# Redesigning a minibinder against a DUF7344 protein

The target is a DUF7344 domain-containing protein from Haladaptatus.

Target sequence: MSHCEWHDKSAQLDAVFHVLSSAYRRRILFELKAGRLRVSEASRRLAAEYGDDRDRIELALYTIHLPKLDDLEFIEWHSDSDEIRRGAQFEEVRLVLDGLN

Starting minibinder: SPYSFENLKKLVKKLLKRGKSPEKLMKLLDSIIENELPDDEEYESEAGRSSRRRILRTVRPIIEYFIRKAQ

Folding the sequences together gives this model.
């Protein structure tokens, strides 16, 4: 196969590992395996799980985490309903996430 | 797009209603950017660097605008 195909897979894998370097992003992606997720519910659950300030988490989701996930199409962020759904590339990250069990 | 003026405005209004002052929200935003957004040189991919640029050049300024407007 061509060098372009090798580079595309390598760059894709780098993006996946970067995304999976955050516990918050891993937890969000894990929960999306079961279906849709509201951002307000994600922030509440993360706050309870990690003992962090819910408002800080929600601000970080909007400023750091959700933009990264959405830009890479691992999620679709539906801002009208404040919902997160699986993105077009969700399977690419899900396969690696499942392998980290 | 999730980065619309209206959606970020709603976020800031929600956080203020939960009791954070504009001053505290600004400090939280600064802390998040400083501690949770790696420098460009730490990314291994252009996708990550592009996302970082969007966060700094678009998302953060809009949030800051609405925080300051509430003061």
């Amino acid at each position: 196969m061509s060098h372009c195909e090798w580079h595309d897979k390598s760059a894709q894998l780098d993006a996946v590992f970067h995304v999976l370097s955050s516990a918050y992003r891993r937890r969000i992606l894990f929960e999306l395996k079961a279906g849709r997720l509201r951002v307000s519910e994600a922030s509440r659950r993360l706050a309870a799980e990690y003992g962090d300030d819910r408002d800080r988490i929600e601000l970080a989701l909007y400023t750091i985490h959700l933009p990264k996930l959405d830009d890479l199409e691992f999620i679709e962020w539906h801002s009208d309903s404040d919902e997160i759904r699986r993105g077009a590339q969700f399977e690419e990250v899900r396969l690696v996430l499942d392998g980290l069990n | 797009s999730p980065y619309s003026f209206e959606n970020l405005k709603k976020l800031v209004k929600k956080l203020l209603k939960r009791g954070k002052s504009p001053e505290k929200l600004m400090k939280l935003l600064d802390s998040i950017i400083e501690n949770e957004l790696p420098d460009d040189e730490e990314y291994e991919s252009e996708a990550g660097r592009s996302s970082r640029r969007r966060i700094l050049r678009t998302v953060r300024p809009i949030i800051e605008y609405f925080i300051r407007k509430a003061q």

Every structure and outcome here is a computed prediction, not an experimental result.

## R18N

Problem: Relative to the starting design, is the binder mutant R18N affinity-enhancing, affinity-reducing or neutral?

Solution: Neutral, by prediction. R18, in the binder's first helix, forms salt bridges with target D55 and E58 but sits near the like charge of target R54. Asparagine keeps a hydrogen bond to D55, and the pose shifts. Shedding the repulsion may offset the lost bridges. The starting design remains the current lead.

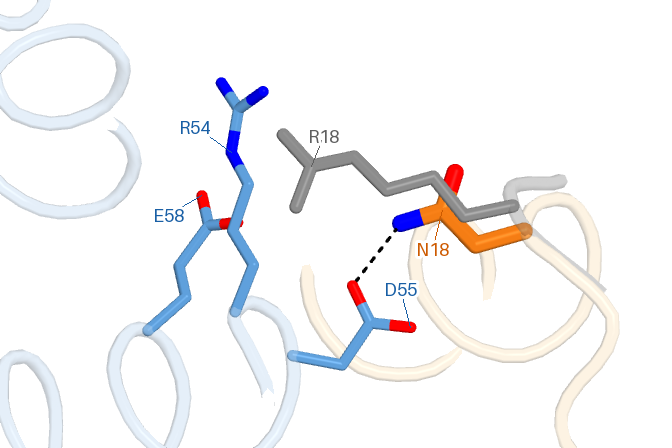
R18N beside target R54, D55 and E58, with the old side chain in gray, the new one in orange and target residues in blue. Only one of the repeated predictions is pictured each time, with dashes for its possible hydrogen bonds; a bond that most other predictions lack is treated as absent in the text.

## R54E

Problem: Would R54E, in the binder's third helix, tighten or loosen the grip on the target?

Solution: Loosen it greatly, the model predicts. The binder's R54 lies against target D71 and forms a salt bridge with it. Glutamate finds no lasting partner, and the pose shifts. Presenting a negative charge to an acidic residue is the likely problem, and R54 stays.

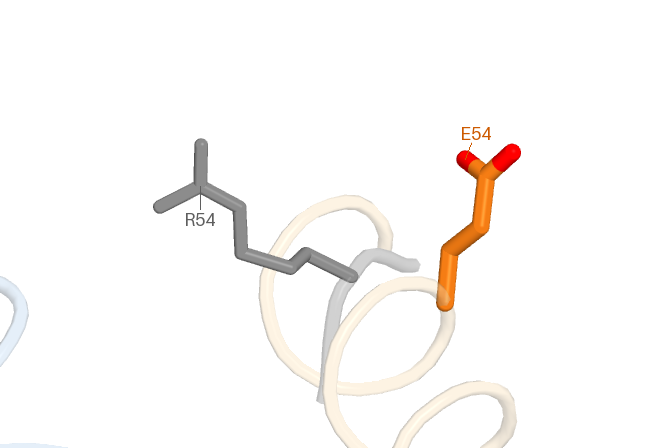
R54E with the old binder laid onto the new pose, where no target residue is near enough to draw.

## L28G

Problem: Does L28G disrupt the binder's association with the target?

Solution: Yes, predicted association is severely disrupted. L28, in the second helix, rests against target R56, whereas glycine only grazes R56 and L59. The salt bridge from binder E36 to R56 also disappears. Glycine probably leaves a gap at the interface and makes the helix less stable.

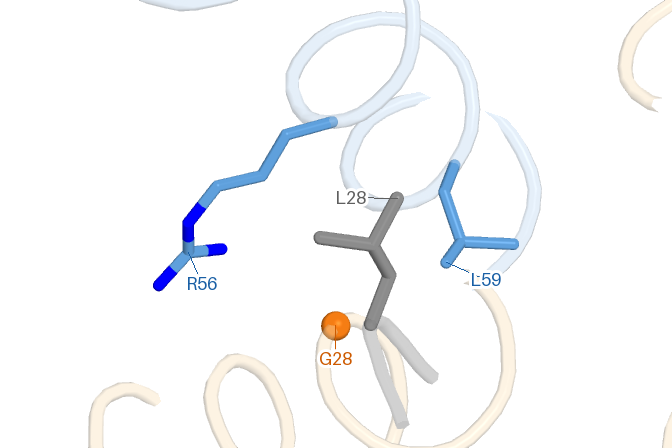
L28G near target R56 and L59.

## K20F

Problem: Evaluate K20F: better binder, worse binder or equivalent?

Solution: A far worse binder in the prediction. K20, in the loop after the first helix, forms salt bridges with target D53 and D55. Phenylalanine cannot pair with these acids, which plausibly accounts for the result. The mutant yields no reliable pose, however, so its contacts are unknown.

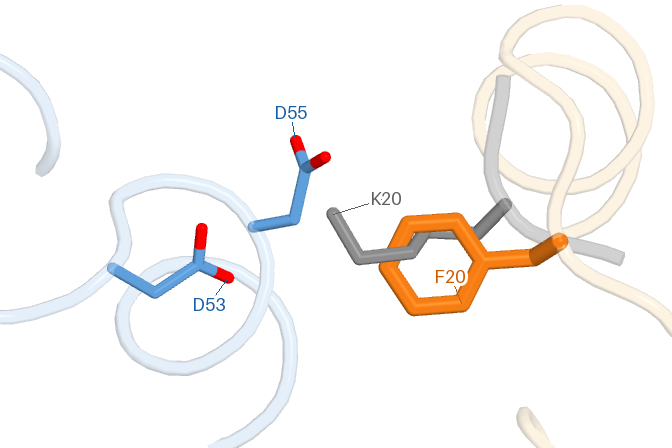
K20F with target D53 and D55.

## R18K

Problem: Should I prioritize R18K when choosing which binders to make?

Solution: No, predicted binding falls sharply. Lysine keeps the salt bridge to target E58 but loses D55. The pose shifts, and binder K14 loses its own bridge to E58. Since arginine and asparagine both reach D55, that contact may matter more at position 18 than positive charge alone.

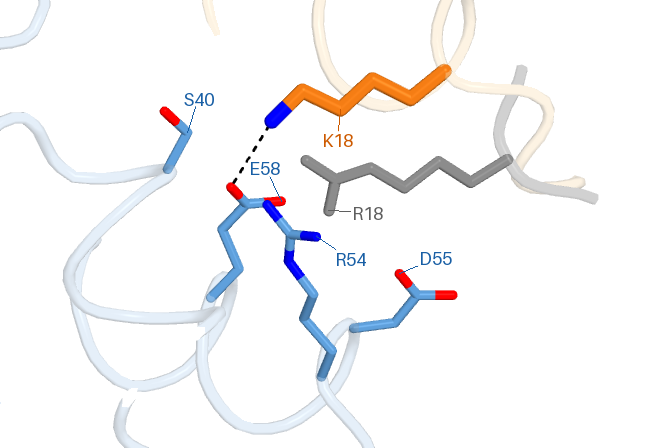
R18K among target S40, R54, D55 and E58.

## L11V

Problem: Is the L11V mutant affinity-enhancing, affinity-reducing or neutral?

Solution: Affinity-enhancing, according to the model. L11, in the first helix, touches target Y62, while the shorter valine touches both Y62 and W77. The pose shifts, and binder Y3 gains hydrogen bonds to target D70 and the L66 backbone. A smaller hydrophobic side chain may let this end of the binder settle more snugly. L11V becomes the current lead.

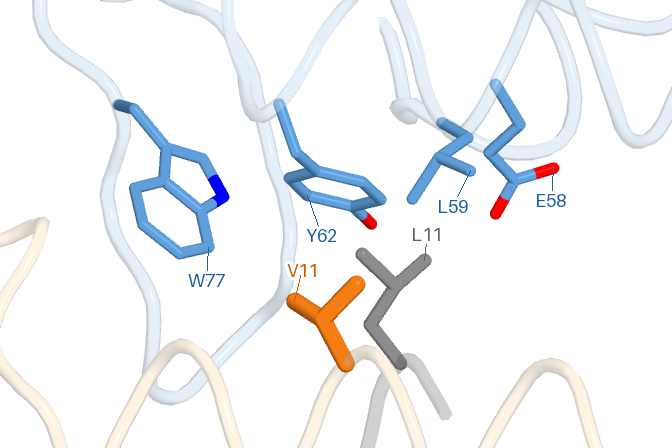
L11V with target E58, L59, Y62 and W77.

## K14S

Problem: Would adding K14S to the current lead tighten or loosen its grip?

Solution: Likely neither, as modelled. K14, in the first helix, makes salt bridges with target E58 and D82 and a hydrogen bond to Y62. Serine holds none of these, so they appear dispensable, perhaps because water competes well for such partners. The current lead keeps K14.

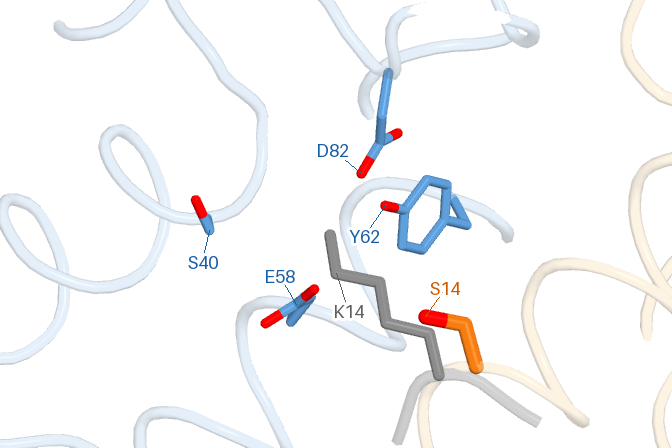
K14S near target S40, E58, Y62 and D82.

## D40E

Problem: Does D40E disrupt association with the target?

Solution: Yes, the model predicts a major disruption. D40, in the loop between the binder's second and third helices, hydrogen bonds to target H18 and forms a salt bridge with K68. Glutamate keeps the bridge but merely rests against H18. The pose shifts, and distant binder Y3 loses its hydrogen bonds. One extra methylene may be enough to push the binder out of register.

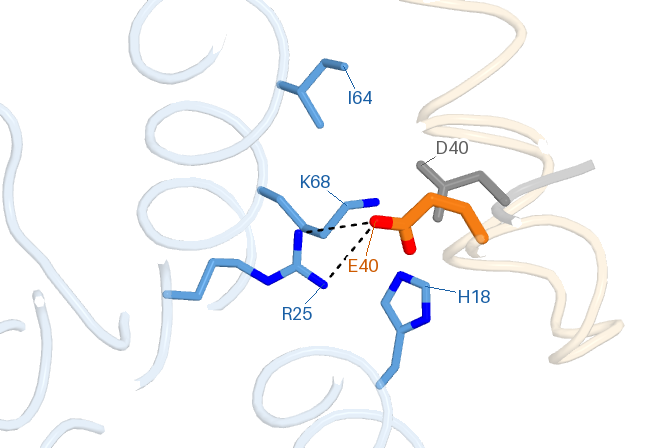
D40E with target H18, R25, I64 and K68.

## K14M

Problem: Is K14M a better binder than the current lead, a worse one or equivalent?

Solution: A worse binder, by prediction. Methionine lies against target Y62 and gives up lysine's polar contacts, while binder Y3 loses its hydrogen bond to target D70. Serine also gives up the salt bridges without a penalty, so their loss is not a sufficient explanation. A long nonpolar side chain may simply suit this acidic neighborhood poorly.

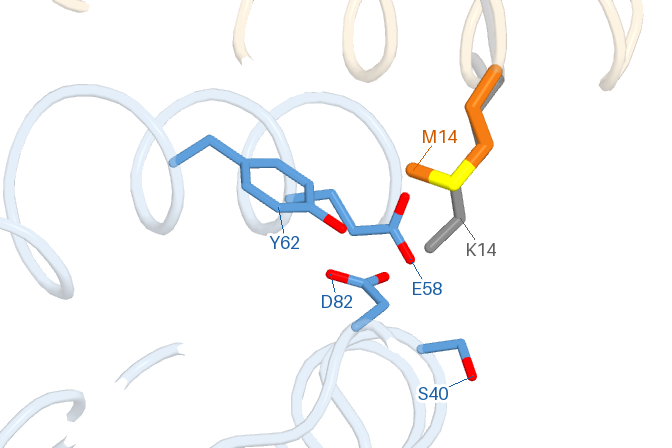
K14M near target S40, E58, Y62 and D82.

## E36P

Problem: Does E36P deserve priority among the binders to make?

Solution: No, expected binding drops steeply. E36, at the end of the second helix, forms a salt bridge with target R56 and leans on I64. Proline maintains neither contact, and binder D40 loses its bridge to target K68. Lacking a backbone NH, proline may also distort the helix end and the following loop.

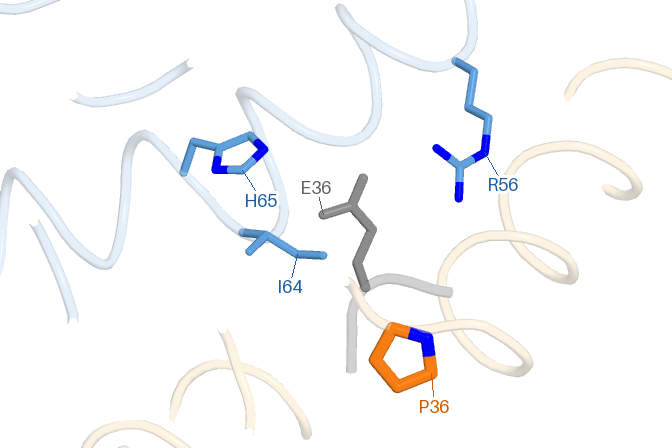
E36P beside target R56, I64 and H65.

## Y3W

Problem: Classify Y3W as affinity-enhancing, affinity-reducing or neutral.

Solution: Strongly affinity-reducing in the model. Y3, in the binder's N-terminal loop, nestles against target L66, P67, D70 and W77, hydrogen bonding to D70 and the L66 backbone. Tryptophan still touches P67, D70 and W77, but both hydrogen bonds vanish and the pose shifts. The site seems to need tyrosine's hydroxyl and may not accommodate a larger ring.

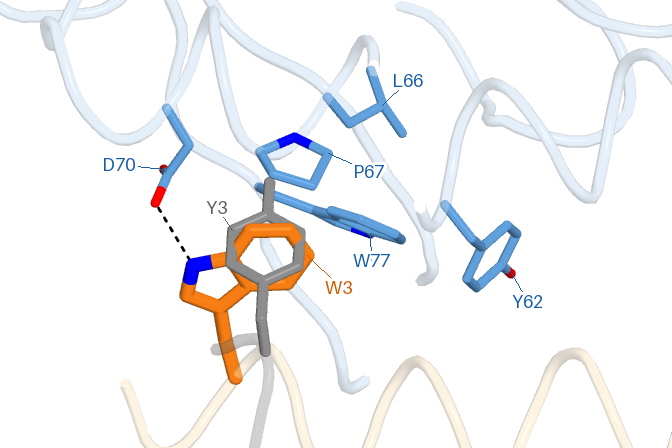
Y3W among target Y62, L66, P67, D70 and W77.

## A47Y

Problem: Would A47Y tighten or loosen the binder's hold?

Solution: Loosen it, the prediction says. A47, in the third helix, has no persistent target contact. Tyrosine reaches target A15, H18 and V19 and hydrogen bonds to D71, but the pose shifts and binder Y3 loses its hydrogen bonds. The new contacts apparently come at the expense of more valuable ones.

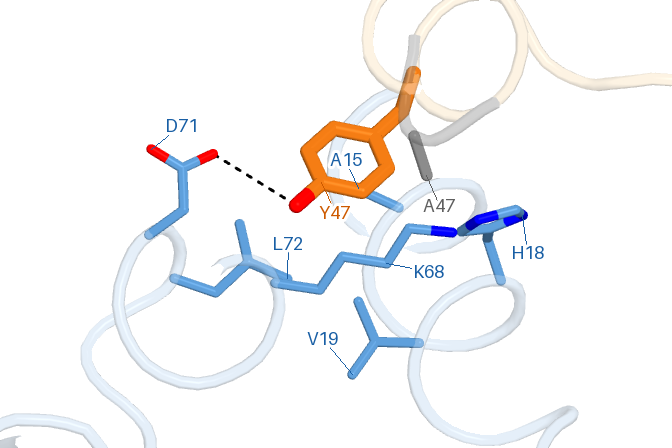
A47Y with target A15, H18, V19, K68, D71 and L72, the old binder laid onto the new pose.

## Y3L

Problem: Is association with the target disrupted by Y3L?

Solution: Yes, computed association weakens. Leucine retains contact with target P67 and W77 but loses L66 and D70, and binder V11 no longer touches W77. Like tryptophan, it fails to reproduce tyrosine's hydrogen bonds, which suggests that hydrophobic contact alone is not enough here.

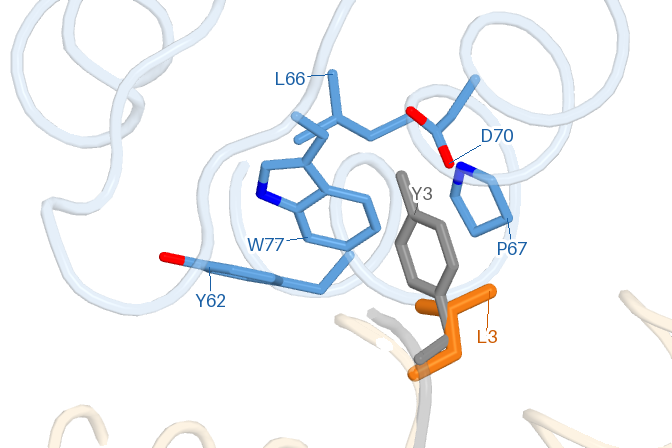
Y3L among target Y62, L66, P67, D70 and W77.

## S31E

Problem: Evaluate S31E against the current lead: better, worse or equivalent?

Solution: Worse, in predicted binding. S31, in the second helix, hydrogen bonds to target R56. Glutamate could in principle form a salt bridge there, yet it only brushes the arginine. The pose shifts, and binder Y3 loses hold of target L66. Serine's short reach probably fits the spacing better.

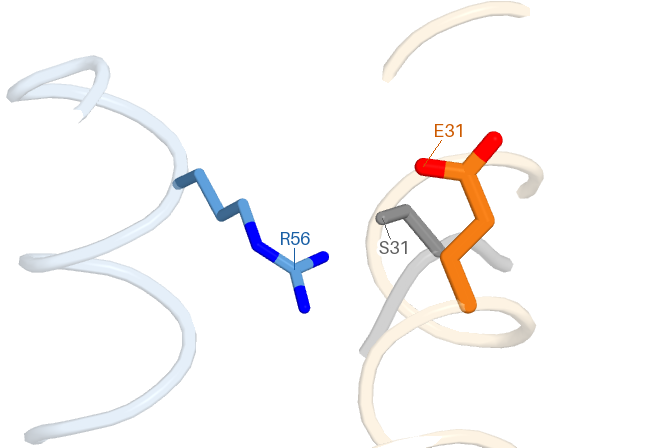
S31E next to target R56.

## K20H

Problem: Should I put K20H high on the list of binders to make?

Solution: No, modelled binding falls. In the current lead, K20 forms a salt bridge with target D55. Histidine, shorter and mostly uncharged at neutral pH, offers a hydrogen bond instead, and the pose shifts. Together with K20F, this suggests that the loop needs a positive charge facing the acid.

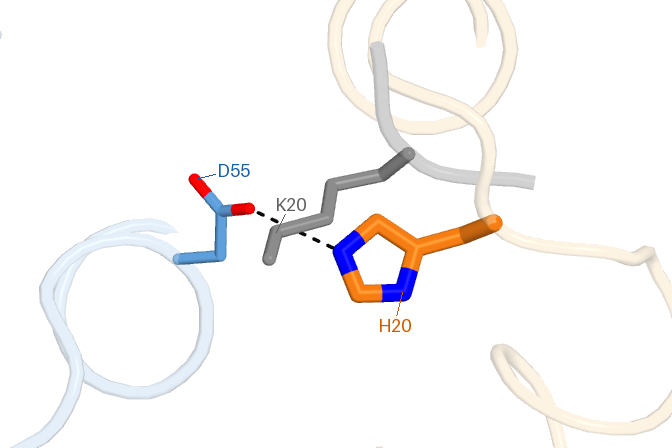
K20H next to target D55.

## E36L

Problem: Is E36L affinity-enhancing, affinity-reducing or neutral toward the target?

Solution: Neutral, as computed. Leucine gives up the salt bridge to target R56 but still leans on I64. The bridge therefore looks optional, and proline's penalty more likely comes from losing I64 or straining the backbone. The current lead is unchanged.

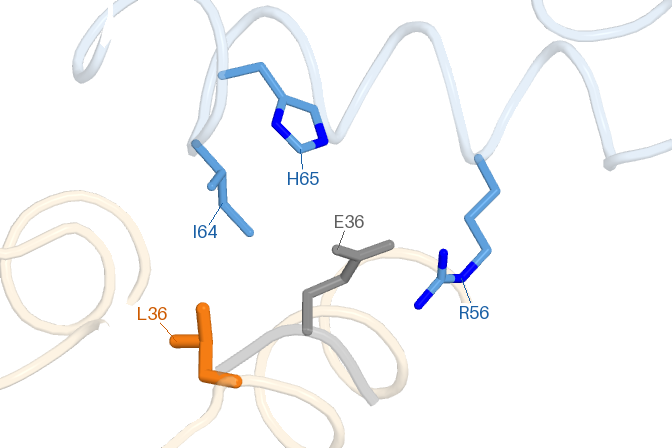
E36L beside target R56, I64 and H65.

## E36Y

Problem: Would E36Y make the grip on the target tighter or looser?

Solution: Tighter, by prediction. Tyrosine also forgoes the bridge to target R56, but it lies against both I64 and H65 and hydrogen bonds to H65. Its broad ring probably covers this patch better than glutamate or leucine does. The replacement is kept, making L11V/E36Y the current lead.

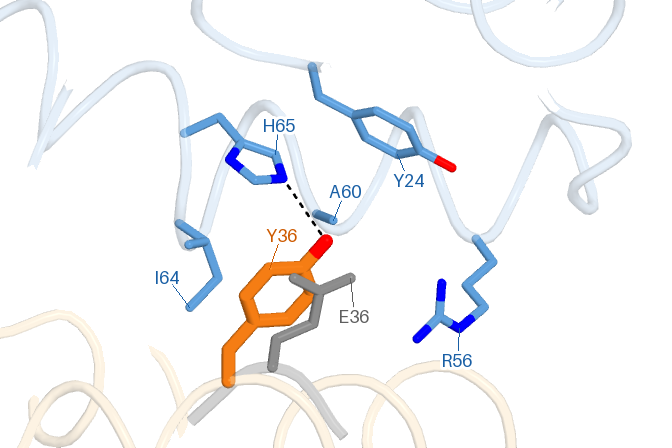
E36Y with target Y24, R56, A60, I64 and H65.

## L28F

Problem: Does L28F disrupt the current lead's association with the target?

Solution: No, association is predicted to improve. L28 touches target D55 and R56, and phenylalanine extends that contact to D53. Binder L15 also gains contact with target D55, although binder D40 loses its bridge to target K68. Given the result with glycine, this position seems to reward bulk, and an aromatic face can lie favorably against arginine. The current lead becomes L11V/L28F/E36Y.

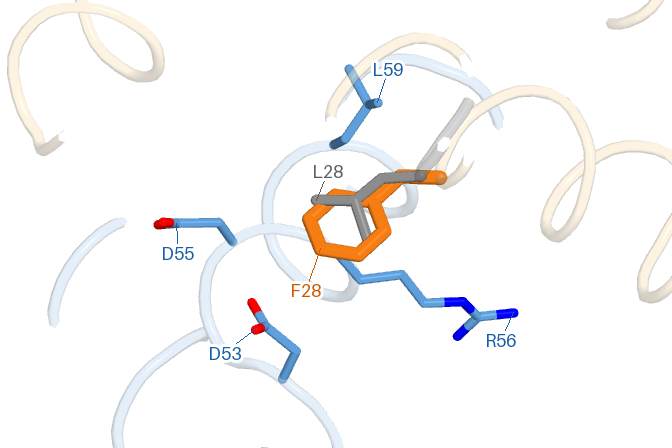
L28F with target D53, D55, R56 and L59.

## Y36H

Problem: Compared with the current lead, is Y36H better, worse or equivalent?

Solution: Equivalent in predicted binding. Histidine stays against target I64 but loses tyrosine's contacts with H65, while binder E44 gains a salt bridge to target K68. Either a ring on I64 matters more than the H65 hydrogen bond, or gains elsewhere compensate. Y36 is retained.

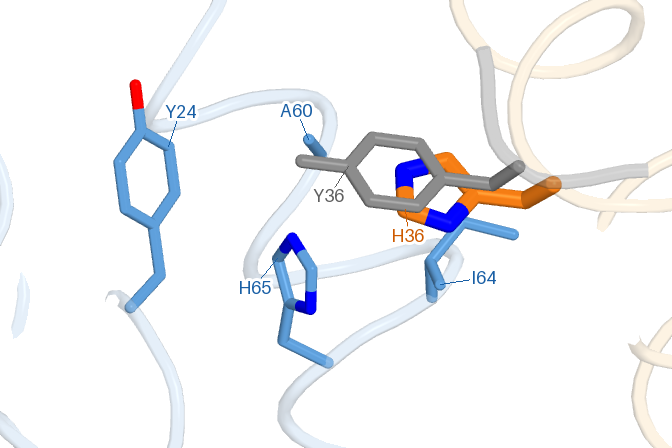
Y36H with target Y24, A60, I64 and H65.

## The final design

The best design overall is L11V/L28F/E36Y. It is predicted to bind far better than the starting minibinder, and its interface is modelled with confidence.

Final sequence: SPYSFENLKKVVKKLLKRGKSPEKLMKFLDSIIENYLPDDEEYESEAGRSSRRRILRTVRPIIEYFIRKAQ

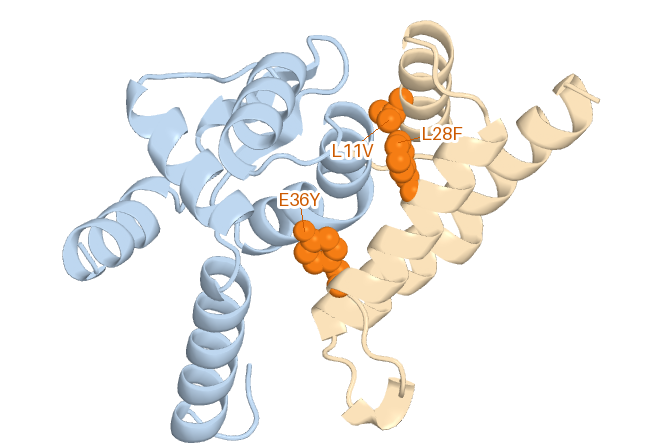
The final complex, with the target in pale blue, the binder in pale orange and the side chains that differ from the start as orange spheres.

## What this target wants from a binder

The predictions favor well-fitted nonpolar and aromatic side chains along the target helix running from R54 to D70. At binder position 3, they favor tyrosine, which lies against target P67 and W77 and hydrogen bonds to D70 and the L66 backbone. Position 11 does better with a compact valine against target Y62 and W77. Position 28 prefers phenylalanine over target D53, D55 and R56, and position 36 a ring, tyrosine or histidine, on target I64. Binder L15, L29, I32, I55 and V59 add contacts around target L59, T63 and I64, though none is varied here.

Among the binder's polar positions, the predictions favor lysine at 20 and arginine or asparagine at 18, all reaching target D55, along with serine at 31 beside target R56. They also prefer arginine at 54 and aspartate at 40 over glutamate. The salt bridges from positions 14 and 36 appear expendable.

The replacements they disfavor include glycine at 28, proline at 36, methionine at 14, tyrosine at 47 and the seemingly conservative R18K and Y3W. Several mutants with lower predicted affinity lose Y3's hydrogen bonds from a distance, so a new contact is best judged by what happens across the whole interface.